# Nanobody swaps against tubulin-specific chaperone A

The target was tubulin-specific chaperone A from the spider Trichonephila clavata. Its site was a largely helical surface of exposed leucines, many acidic residues and some basic ones. All structures and effects on binding described here were computed, not measured at the bench.

Target: MSKEILVVLNRKRGSVKTQLTRIKDFINNPDEKDKIKLELKMDTLKSLRIKLSDIRNEYYEVVTKESDLEPLELEILDLEDDCEDIQSSSMEKFAELSQLL

Starting nanobody: QVQLVESGGGLVQPGGSLRLSCAASGFTFSDYAMAWFRQAPGKEREGVSWLSSRGRHTTYVDSVKDRFTISRHNANNTVYLQMNMLKPEDTAIYYCAARDLGPDGPGPGEYYYWGQGTQVTVSS

Predicted structure:
């Protein structure tokens, strides 16, 4: 039972990672100039940050050995760093798109 | 097929240093969390150091903290363990391990791929 829950949690984390990559690709695409689409991507980012927090809490509820939790926490920290990087890059892209108008 | 091959073990005097290498092939290296484990004679295998899949976060077992450093070089698909101020208690077979993020991955604390191990002996 706990192994099945961990498979689901691992899948949820993987989905967050994939969606973060898609947002990074959108921001880094110089042909993408639609500010409304960028705003929608940032709304998705907010949802993903909440999902990461939920996934972390579920790991703490399911994983009882401290030595098993430490590696999982490192993976969550990586994705939170990605969220911060995306937030910073989005602010730069908003500024660039505003100058084009 | 995923393969992990450790190297760099050997005999060293107390206070010495060794650098272990783990060459990886058969997977997208940057998607895996990496770790070093060790097994001393008559003891269970224990975790030594962990590195997140992005390589931004590390942790260590207390007994090696400030002496060992884990690092990753994605360009050559290699994980390193720099071991300084070695003690006789560090004598063990050292194993490289990898964990993927997929839904079929191992349970908590389990690793999907293991190397064959490399012997480190710290003796005067």
């Amino acid at each position: 039972m706990s192994k099945e829950i961990l498979v689901v949690l691992n899948r949820k984390r993987g989905s967050v990672k994939t969606q973060l990559t898609r947002i990074k690709d959108f921001i880094n695409n110089p042909d993408e100039k639609d500010k409304i689409k960028l705003e929608l991507k940032m709304d998705t980012l907010k949802s993903l940050r909440i999902k990461l927090s939920d996934i972390r809490n579920e790991y703490y509820e399911v994983v009882t050995k401290e030595s098993d939790l430490e590696p999982l926490e490192l993976e969550i920290l990586d994705l939170e760093d990605d969220c911060e990087d995306i937030q910073s890059s989005s602010m730069e892209k908003f500024a660039e798109l505003s100058q084009l108008l | 097929q995923v393969q992990l091959v450790e190297s760099g073990g050997g005999l060293v005097q107390p206070g010495g240093s060794l650098r272990l290498s783990c060459a990886a092939s058969g997977f997208t290296f940057s998607d895996y969390a990496m770790a070093w484990f060790r097994q001393a004679p008559g003891k269970e295998r224990e975790g030594v150091s962990w590195l997140s899949s992005r390589g931004r976060h590390t942790t260590y077992v207390d007994s090696v903290k400030d002496r060992f450093t884990i690092s990753r070089h994605n360009a050559n698909n290699t994980v390193y363990l720099q071991m300084n101020m070695l003690k006789p208690e560090d004598t063990a077979i050292y194993y490289c391990a990898a964990r993927d993020l997929g839904p079929d991955g191992p349970g908590p604390g389990e690793y999907y791929y293991w190397g064959q191990g490399t012997q480190v002996t710290v003796s005067s």

Numbering ran sequentially along each chain, without an antibody scheme. Swapped residues belonged to the binder, and the residues they touched to the target. Each trial modified the incumbent, the best design so far, and was compared with it.

## CDR1 and the rim

Trial 1, S30P+D31V, changed Ser30, which grazed target Lys17, and Asp31, which formed a salt bridge with it. The pair was predicted to be deleterious. Neither replacement held a steady contact, and losing the charge pair was a plausible cost.

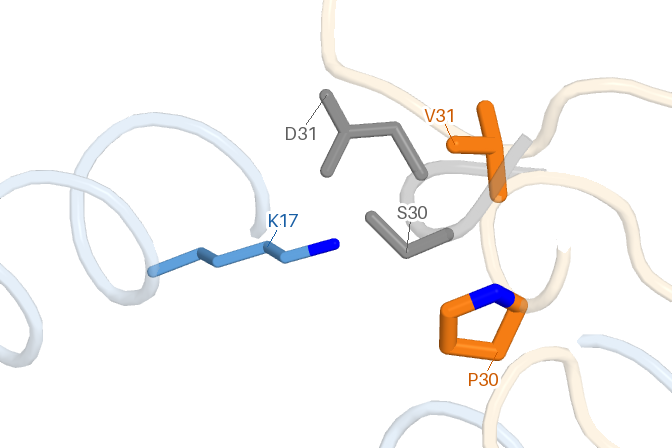
S30P+D31V near target Lys17, with old side chains gray, new ones orange and target residues blue. Only one of the repeated predictions is pictured each time, with dashes for its possible hydrogen bonds; some don't hold up in repeat predictions, and the text doesn't count them.

## CDR2 and the base of CDR3

Trial 2, L51F+R99D, replaced residues with no steady target contact. It was expected to hurt badly, and no reliable pose emerged. Lost contacts could not explain this, though Asp99 may have been unwelcome near an acidic surface.

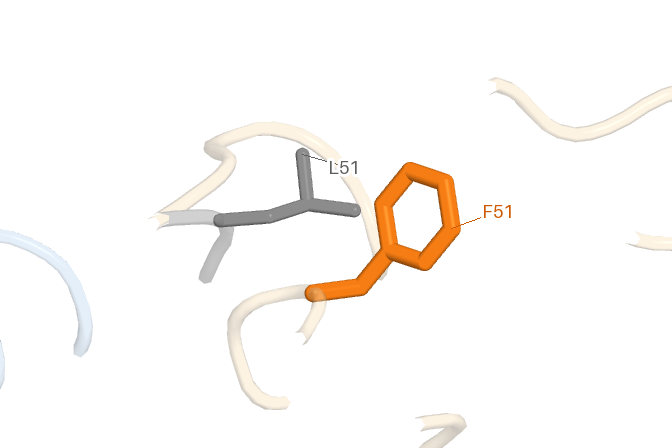
L51F, with no target residue close enough to draw.

In trial 3, S52K+T58F, Ser52 had rested on target Leu74 and hydrogen-bonded to Asp78, while Thr58 brushed Leu74. The prediction was strongly deleterious, with no credible docking. Lysine complemented the local charge but was perhaps too long for the serine's space.

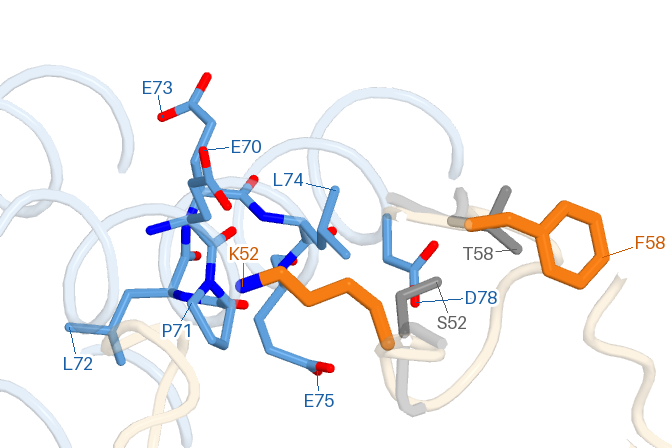
S52K+T58F laid onto the incumbent's pose, near target Pro71, Leu74, Glu75 and Asp78.

Trial 4, S52D+T59H+R99T, altered the same serine, along with Thr59, which lay against target Leu74, and the unengaged Arg99. These swaps were expected to hurt greatly, and the complex became uncertain. Asp52 would have faced target Asp78, probably turning a hydrogen bond into repulsion.

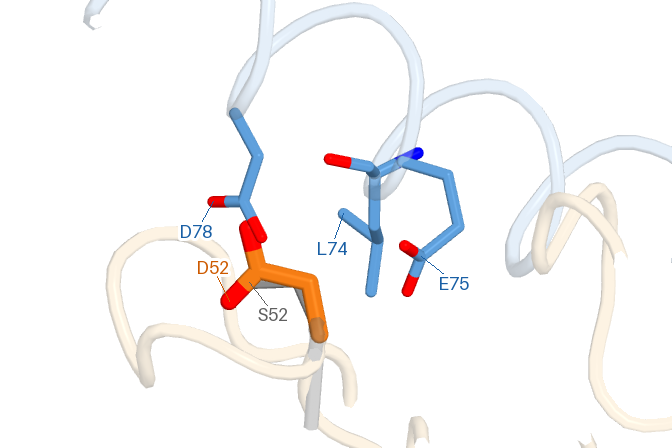
S52D laid onto the incumbent's pose, beside target Leu74, Glu75 and Asp78.

Trial 5, T58S+R99Y, revisited the lightly touching Thr58 and the unengaged Arg99. It was predicted to be beneficial and became the incumbent. The pose shifted, and Tyr99 packed against target Asp68, Pro71 and Leu72 while hydrogen-bonding to the Asp68 backbone. Binder Phe37 and Trp50 also gained contacts with target Ser67. Ser58 still only brushed Leu74, so the tyrosine, a broad ring with a polar tip, was the likelier contributor, although it was not tested alone.

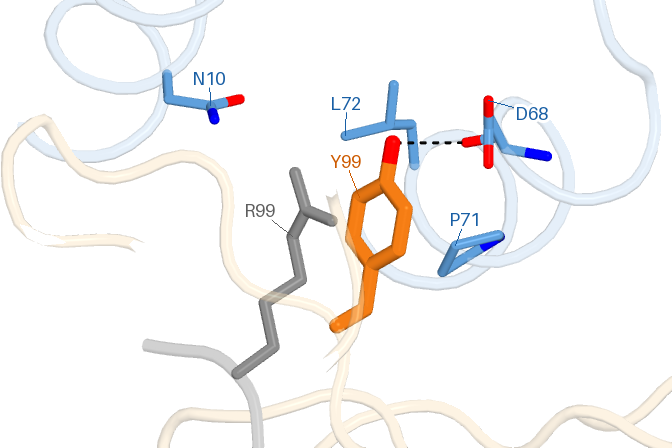
R99Y among target Asn10, Asp68, Pro71 and Leu72.

## The patch around target Ser67 and Pro71

Trial 6, S58H+Y112L, changed the peripheral Ser58 and Tyr112, which hydrogen-bonded to the backbone of target Ser67. This was expected to hurt. His58 added no contact, Leu112 lost touch with the target, and binder Trp50 and Tyr99 lost their hydrogen bonds to its backbone. Tyr112 may have steadied this whole group.

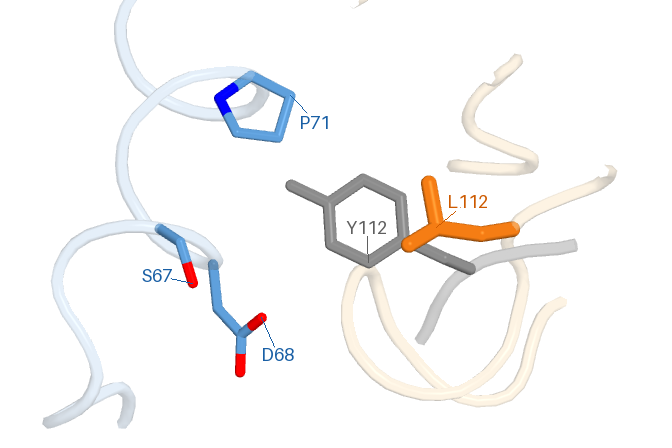
Y112L near target Ser67, Asp68 and Pro71.

Trial 7, S52P+Y99L+L101H, replaced Ser52 at target Asp78, Tyr99 at Asp68, Pro71 and Leu72, and Leu101, which lay on Leu6, Asn10 and Leu72. It was predicted to be highly deleterious, leaving no dependable pose. Two hydrogen-bonding hydroxyls vanished together, a possible cause.

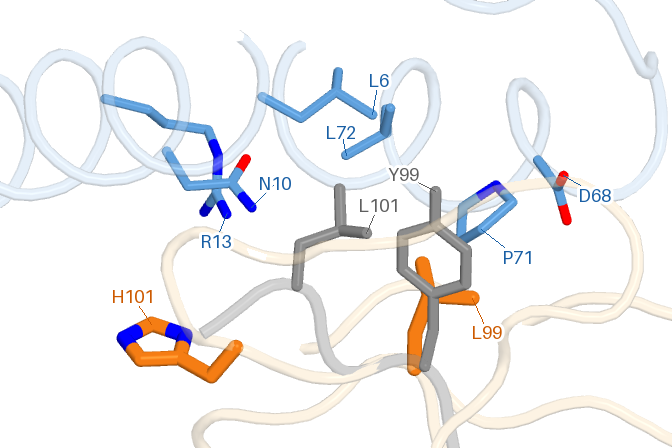
Y99L+L101H laid onto the incumbent's pose, near target Leu6, Asn10, Asp68, Pro71 and Leu72.

Trial 8 was W50H+R54Y+Y112S. Trp50 had covered target Ser67, Glu70 and Pro71, and both it and Tyr112 bonded to the Ser67 backbone. Arg54 paired with target Asp82 but sat near the like charges of Lys17 and Lys24. The set was predicted to be deleterious. Tyr54 packed against Lys17, Asp78 and Asp82 and hydrogen-bonded to Asp82, but His50 made only glancing contact and Ser112 nothing steady. Shrinking the two aromatics probably outweighed any gain.

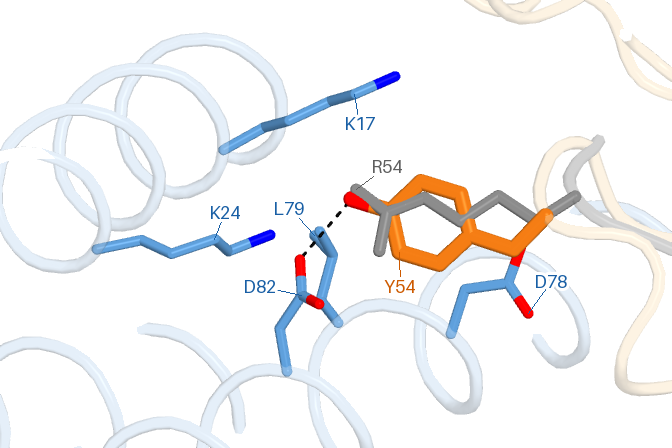
R54Y among target Lys17, Lys24, Asp78 and Asp82.

Trial 9, S52D+Y99D, put carboxylates in place of the groups bonding to target Asp78 and the Asp68 backbone. A large deleterious effect was predicted, and no trustworthy pose remained. Both new charges would have faced acidic residues, making repulsion likely.

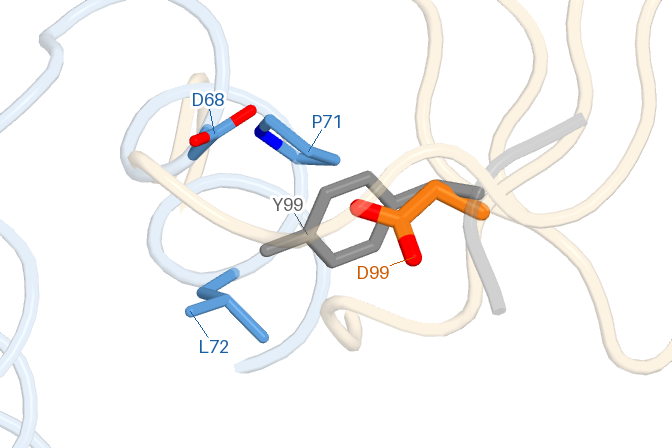
Y99D laid onto the incumbent's pose, beside target Asp68, Pro71 and Leu72.

## The acidic stretch and the N-terminal helix

Trial 10, R54S+Y111L, changed Arg54, between target Asp82 and the nearby lysines, and Tyr111, which lay on Leu6 and Asp68. The pair was expected to help and was carried forward. Ser54 hydrogen-bonded to Asp78, and Leu111 kept the tyrosine's partners. Binder Arg56 traded salt bridges with target Asp81 and Asp85 for one with Asp78. Relief of repulsion and a better fit around Asp78 may have contributed, but the swaps were not separated.

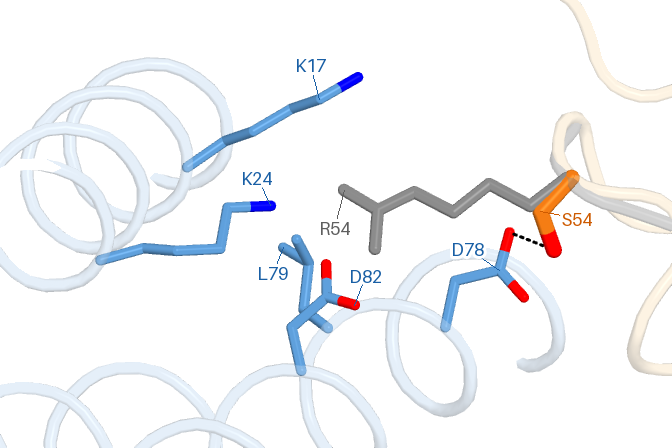
R54S among target Lys17, Lys24, Asp78 and Asp82.

In trial 11, L101F+G102A+G109D, Leu101 had packed on target Leu6 and Asn10, and both glycines had skimmed Lys3. The combination was predicted to be beneficial and became the incumbent. Phe101 spread across target Asn10, Arg13, Leu72 and Glu75, its backbone bonding to Asn10. Ala102 and Asp109 made only faint contact, while binder Pro103 settled on target Lys3 and Val7. The larger ring probably filled the space between helices, and removing glycines may have stiffened the loop.

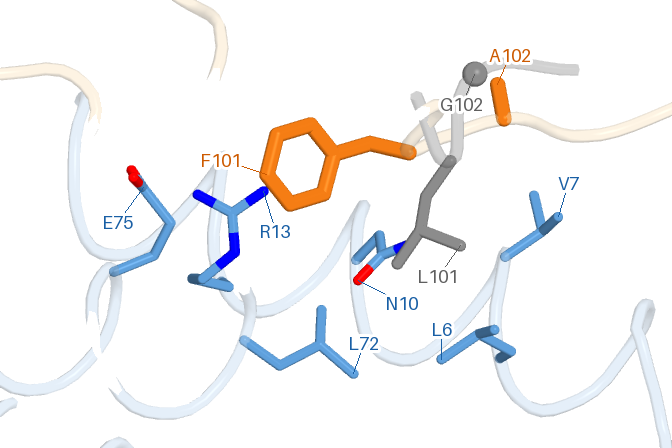
L101F+G102A near target Val7, Asn10, Arg13, Leu72 and Glu75.

## Across CDR2 and CDR3

Trial 12, S58E+Y99S, changed Ser58, at the edge of target Leu74, and Tyr99, on Asp68, Pro71 and Leu72. It was expected to hurt severely. Neither new residue held a contact, and binder Phe101 lost target Arg13 and Glu75. Serine kept a hydroxyl but presumably lacked the ring's reach and surface.

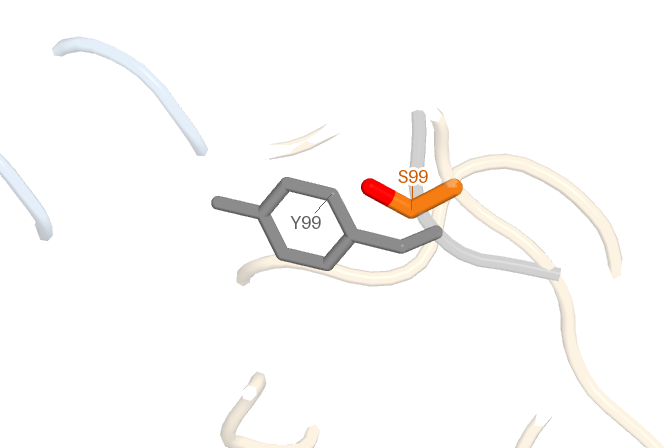
Y99S, with the incumbent laid onto the new pose and no target residue close enough to draw.

Trial 13, D31S+L51F+T59N, altered Asp31 and Leu51, which now grazed target Lys17 and Leu74 respectively, and Thr59, which now rested on Glu70. The outcome was predicted to be deleterious. Asn59 gained a hydrogen bond to Glu70, but Ser31 had no steady partner, and binder Pro103 and Gly105 released target Lys3. The local contacts did not explain that distant loss.

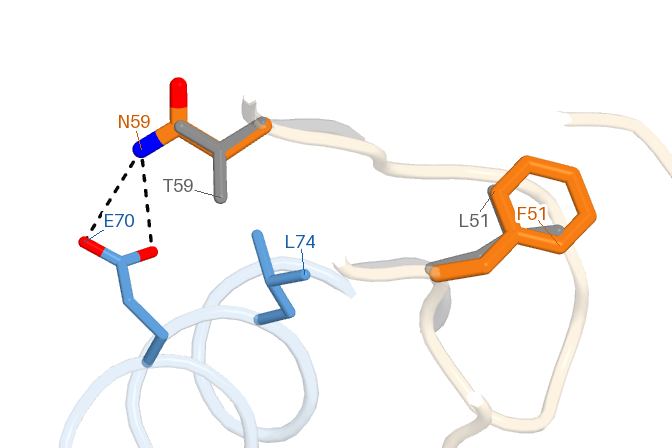
L51F+T59N near target Glu70 and Leu74.

Trial 14 was S53P+R56S+H57Y. Ser53 had hydrogen-bonded to target Glu75, Arg56 had bridged to Asp78 and Asp82, and His57 had packed on Leu77 and Asp78 while bonding to Asp81. The swaps were expected to hurt considerably. Tyr57 preserved the histidine's contacts, but Pro53 could donate no hydrogen bond and Ser56 formed no salt bridge. Those polar losses were the likelier cause.

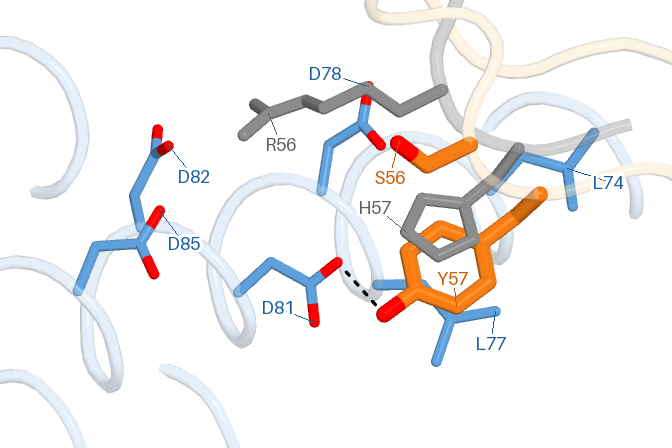
R56S+H57Y beside target Leu77, Asp78, Asp81 and Asp82.

Trial 15, P103L+G105Q, replaced Pro103, on target Lys3 and Val7, and Gly105, whose backbone bonded to Lys3. It was predicted to be strongly deleterious, with no convincing pose. Proline and glycine have unusual backbone preferences, so the CDR3 turn may have depended on them.

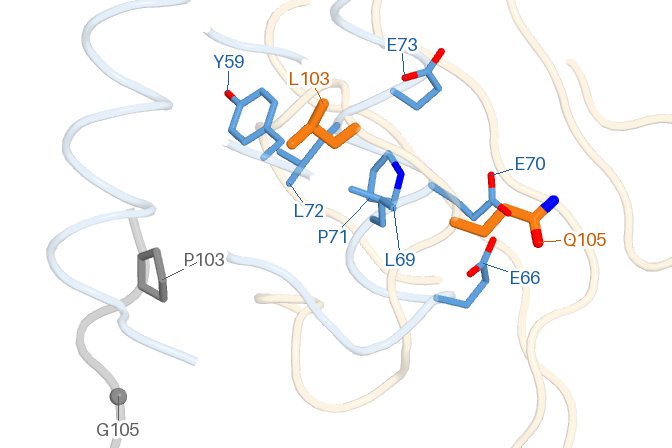
P103L+G105Q laid onto the incumbent's pose, with target Tyr59, Glu66, Leu69 and Glu70 among those drawn.

Trial 16, W50Y+H57I+F101Q, changed Trp50 at target Ser67, Glu70 and Pro71, His57 at Leu77, Asp78 and Asp81, and Phe101 between the helices. The expectation was that it would hurt greatly. The nanobody docked differently, with Tyr50 on target Ile36, Glu39, Leu40 and Asp43, Gln101 barely engaged and Ile57 free. Altering these rings together probably removed the fit to the original site.

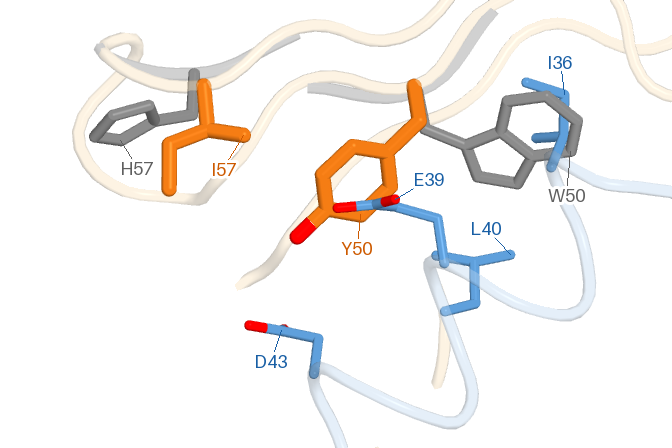
W50Y+H57I near target Ile36, Glu39, Leu40 and Asp43, with the incumbent laid onto the new pose.

Trial 17, L51F+Y99L, changed Leu51, marginal at target Leu74, and Tyr99, on Asp68, Pro71 and Leu72. The prediction was markedly deleterious. Phe51 stayed marginal, and Leu99 retained only Pro71. L51F had also appeared in the milder trial 13, suggesting that the main cost lay in losing tyrosine's ring and hydrogen bond.

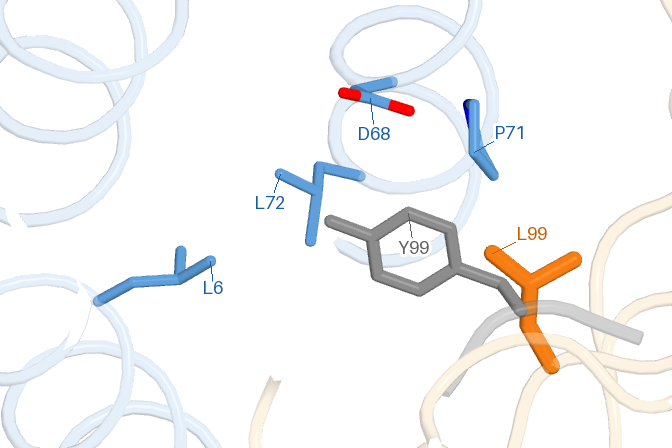
Y99L near target Leu6, Asp68, Pro71 and Leu72.

Trial 18, S52L+S54F+F101K, replaced both serines that bonded to target Asp78, plus Phe101 on Asn10, Arg13, Leu72 and Glu75. It was expected to hurt badly, and no reliable complex formed. Bulky nonpolar groups could not donate those hydrogen bonds, and Lys101 may have been repelled by target Arg13.

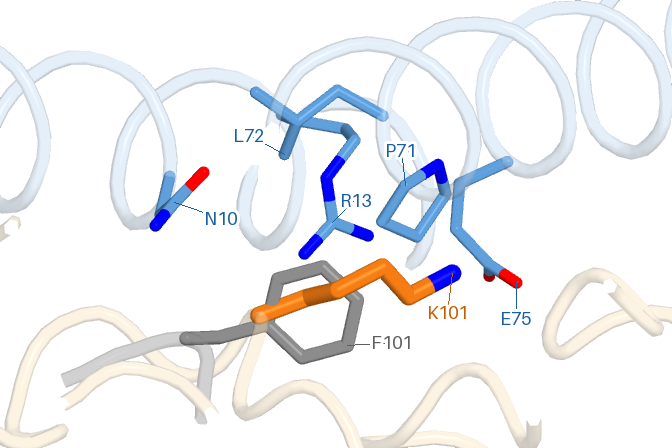
F101K laid onto the incumbent's pose, near target Asn10, Arg13, Leu72 and Glu75.

## The interface as a whole

The best design came from trial 11 and carried R54S+T58S+R99Y+L101F+G102A+G109D+Y111L. It was predicted to bind far better than the start, with a confidently modelled interface.

Best nanobody: QVQLVESGGGLVQPGGSLRLSCAASGFTFSDYAMAWFRQAPGKEREGVSWLSSSGRHSTYVDSVKDRFTISRHNANNTVYLQMNMLKPEDTAIYYCAAYDFAPDGPGPDELYYWGQGTQVTVSS

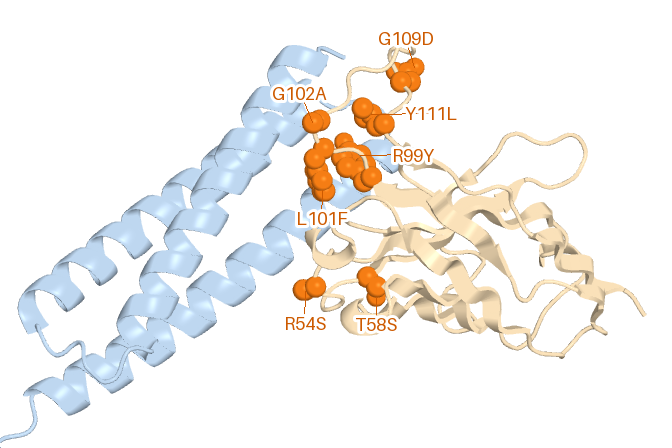
The whole complex, target pale blue and binder pale orange, with side chains differing from the start as orange spheres.

Because swaps always came in groups, preferences at single positions remained inferences. Along the target's acidic stretch from Glu75 to Asp82, the predictions favored small hydrogen-bond donors at binder positions 52 to 54, a positive charge at 56, and a polar ring at 57. Around target Ser67 to Leu72, they favored aromatics able to bond to exposed backbone: binder Trp50, Tyr99 and Tyr112. Toward the target's N-terminal helix, they favored binder Phe101, an intact Pro103 and Gly105 turn, and nonpolar packing at 111.

The predictions disfavored bulk or charge at binder position 52, small, aliphatic or acidic replacements for Tyr99, and shrinking the aromatics around target Ser67.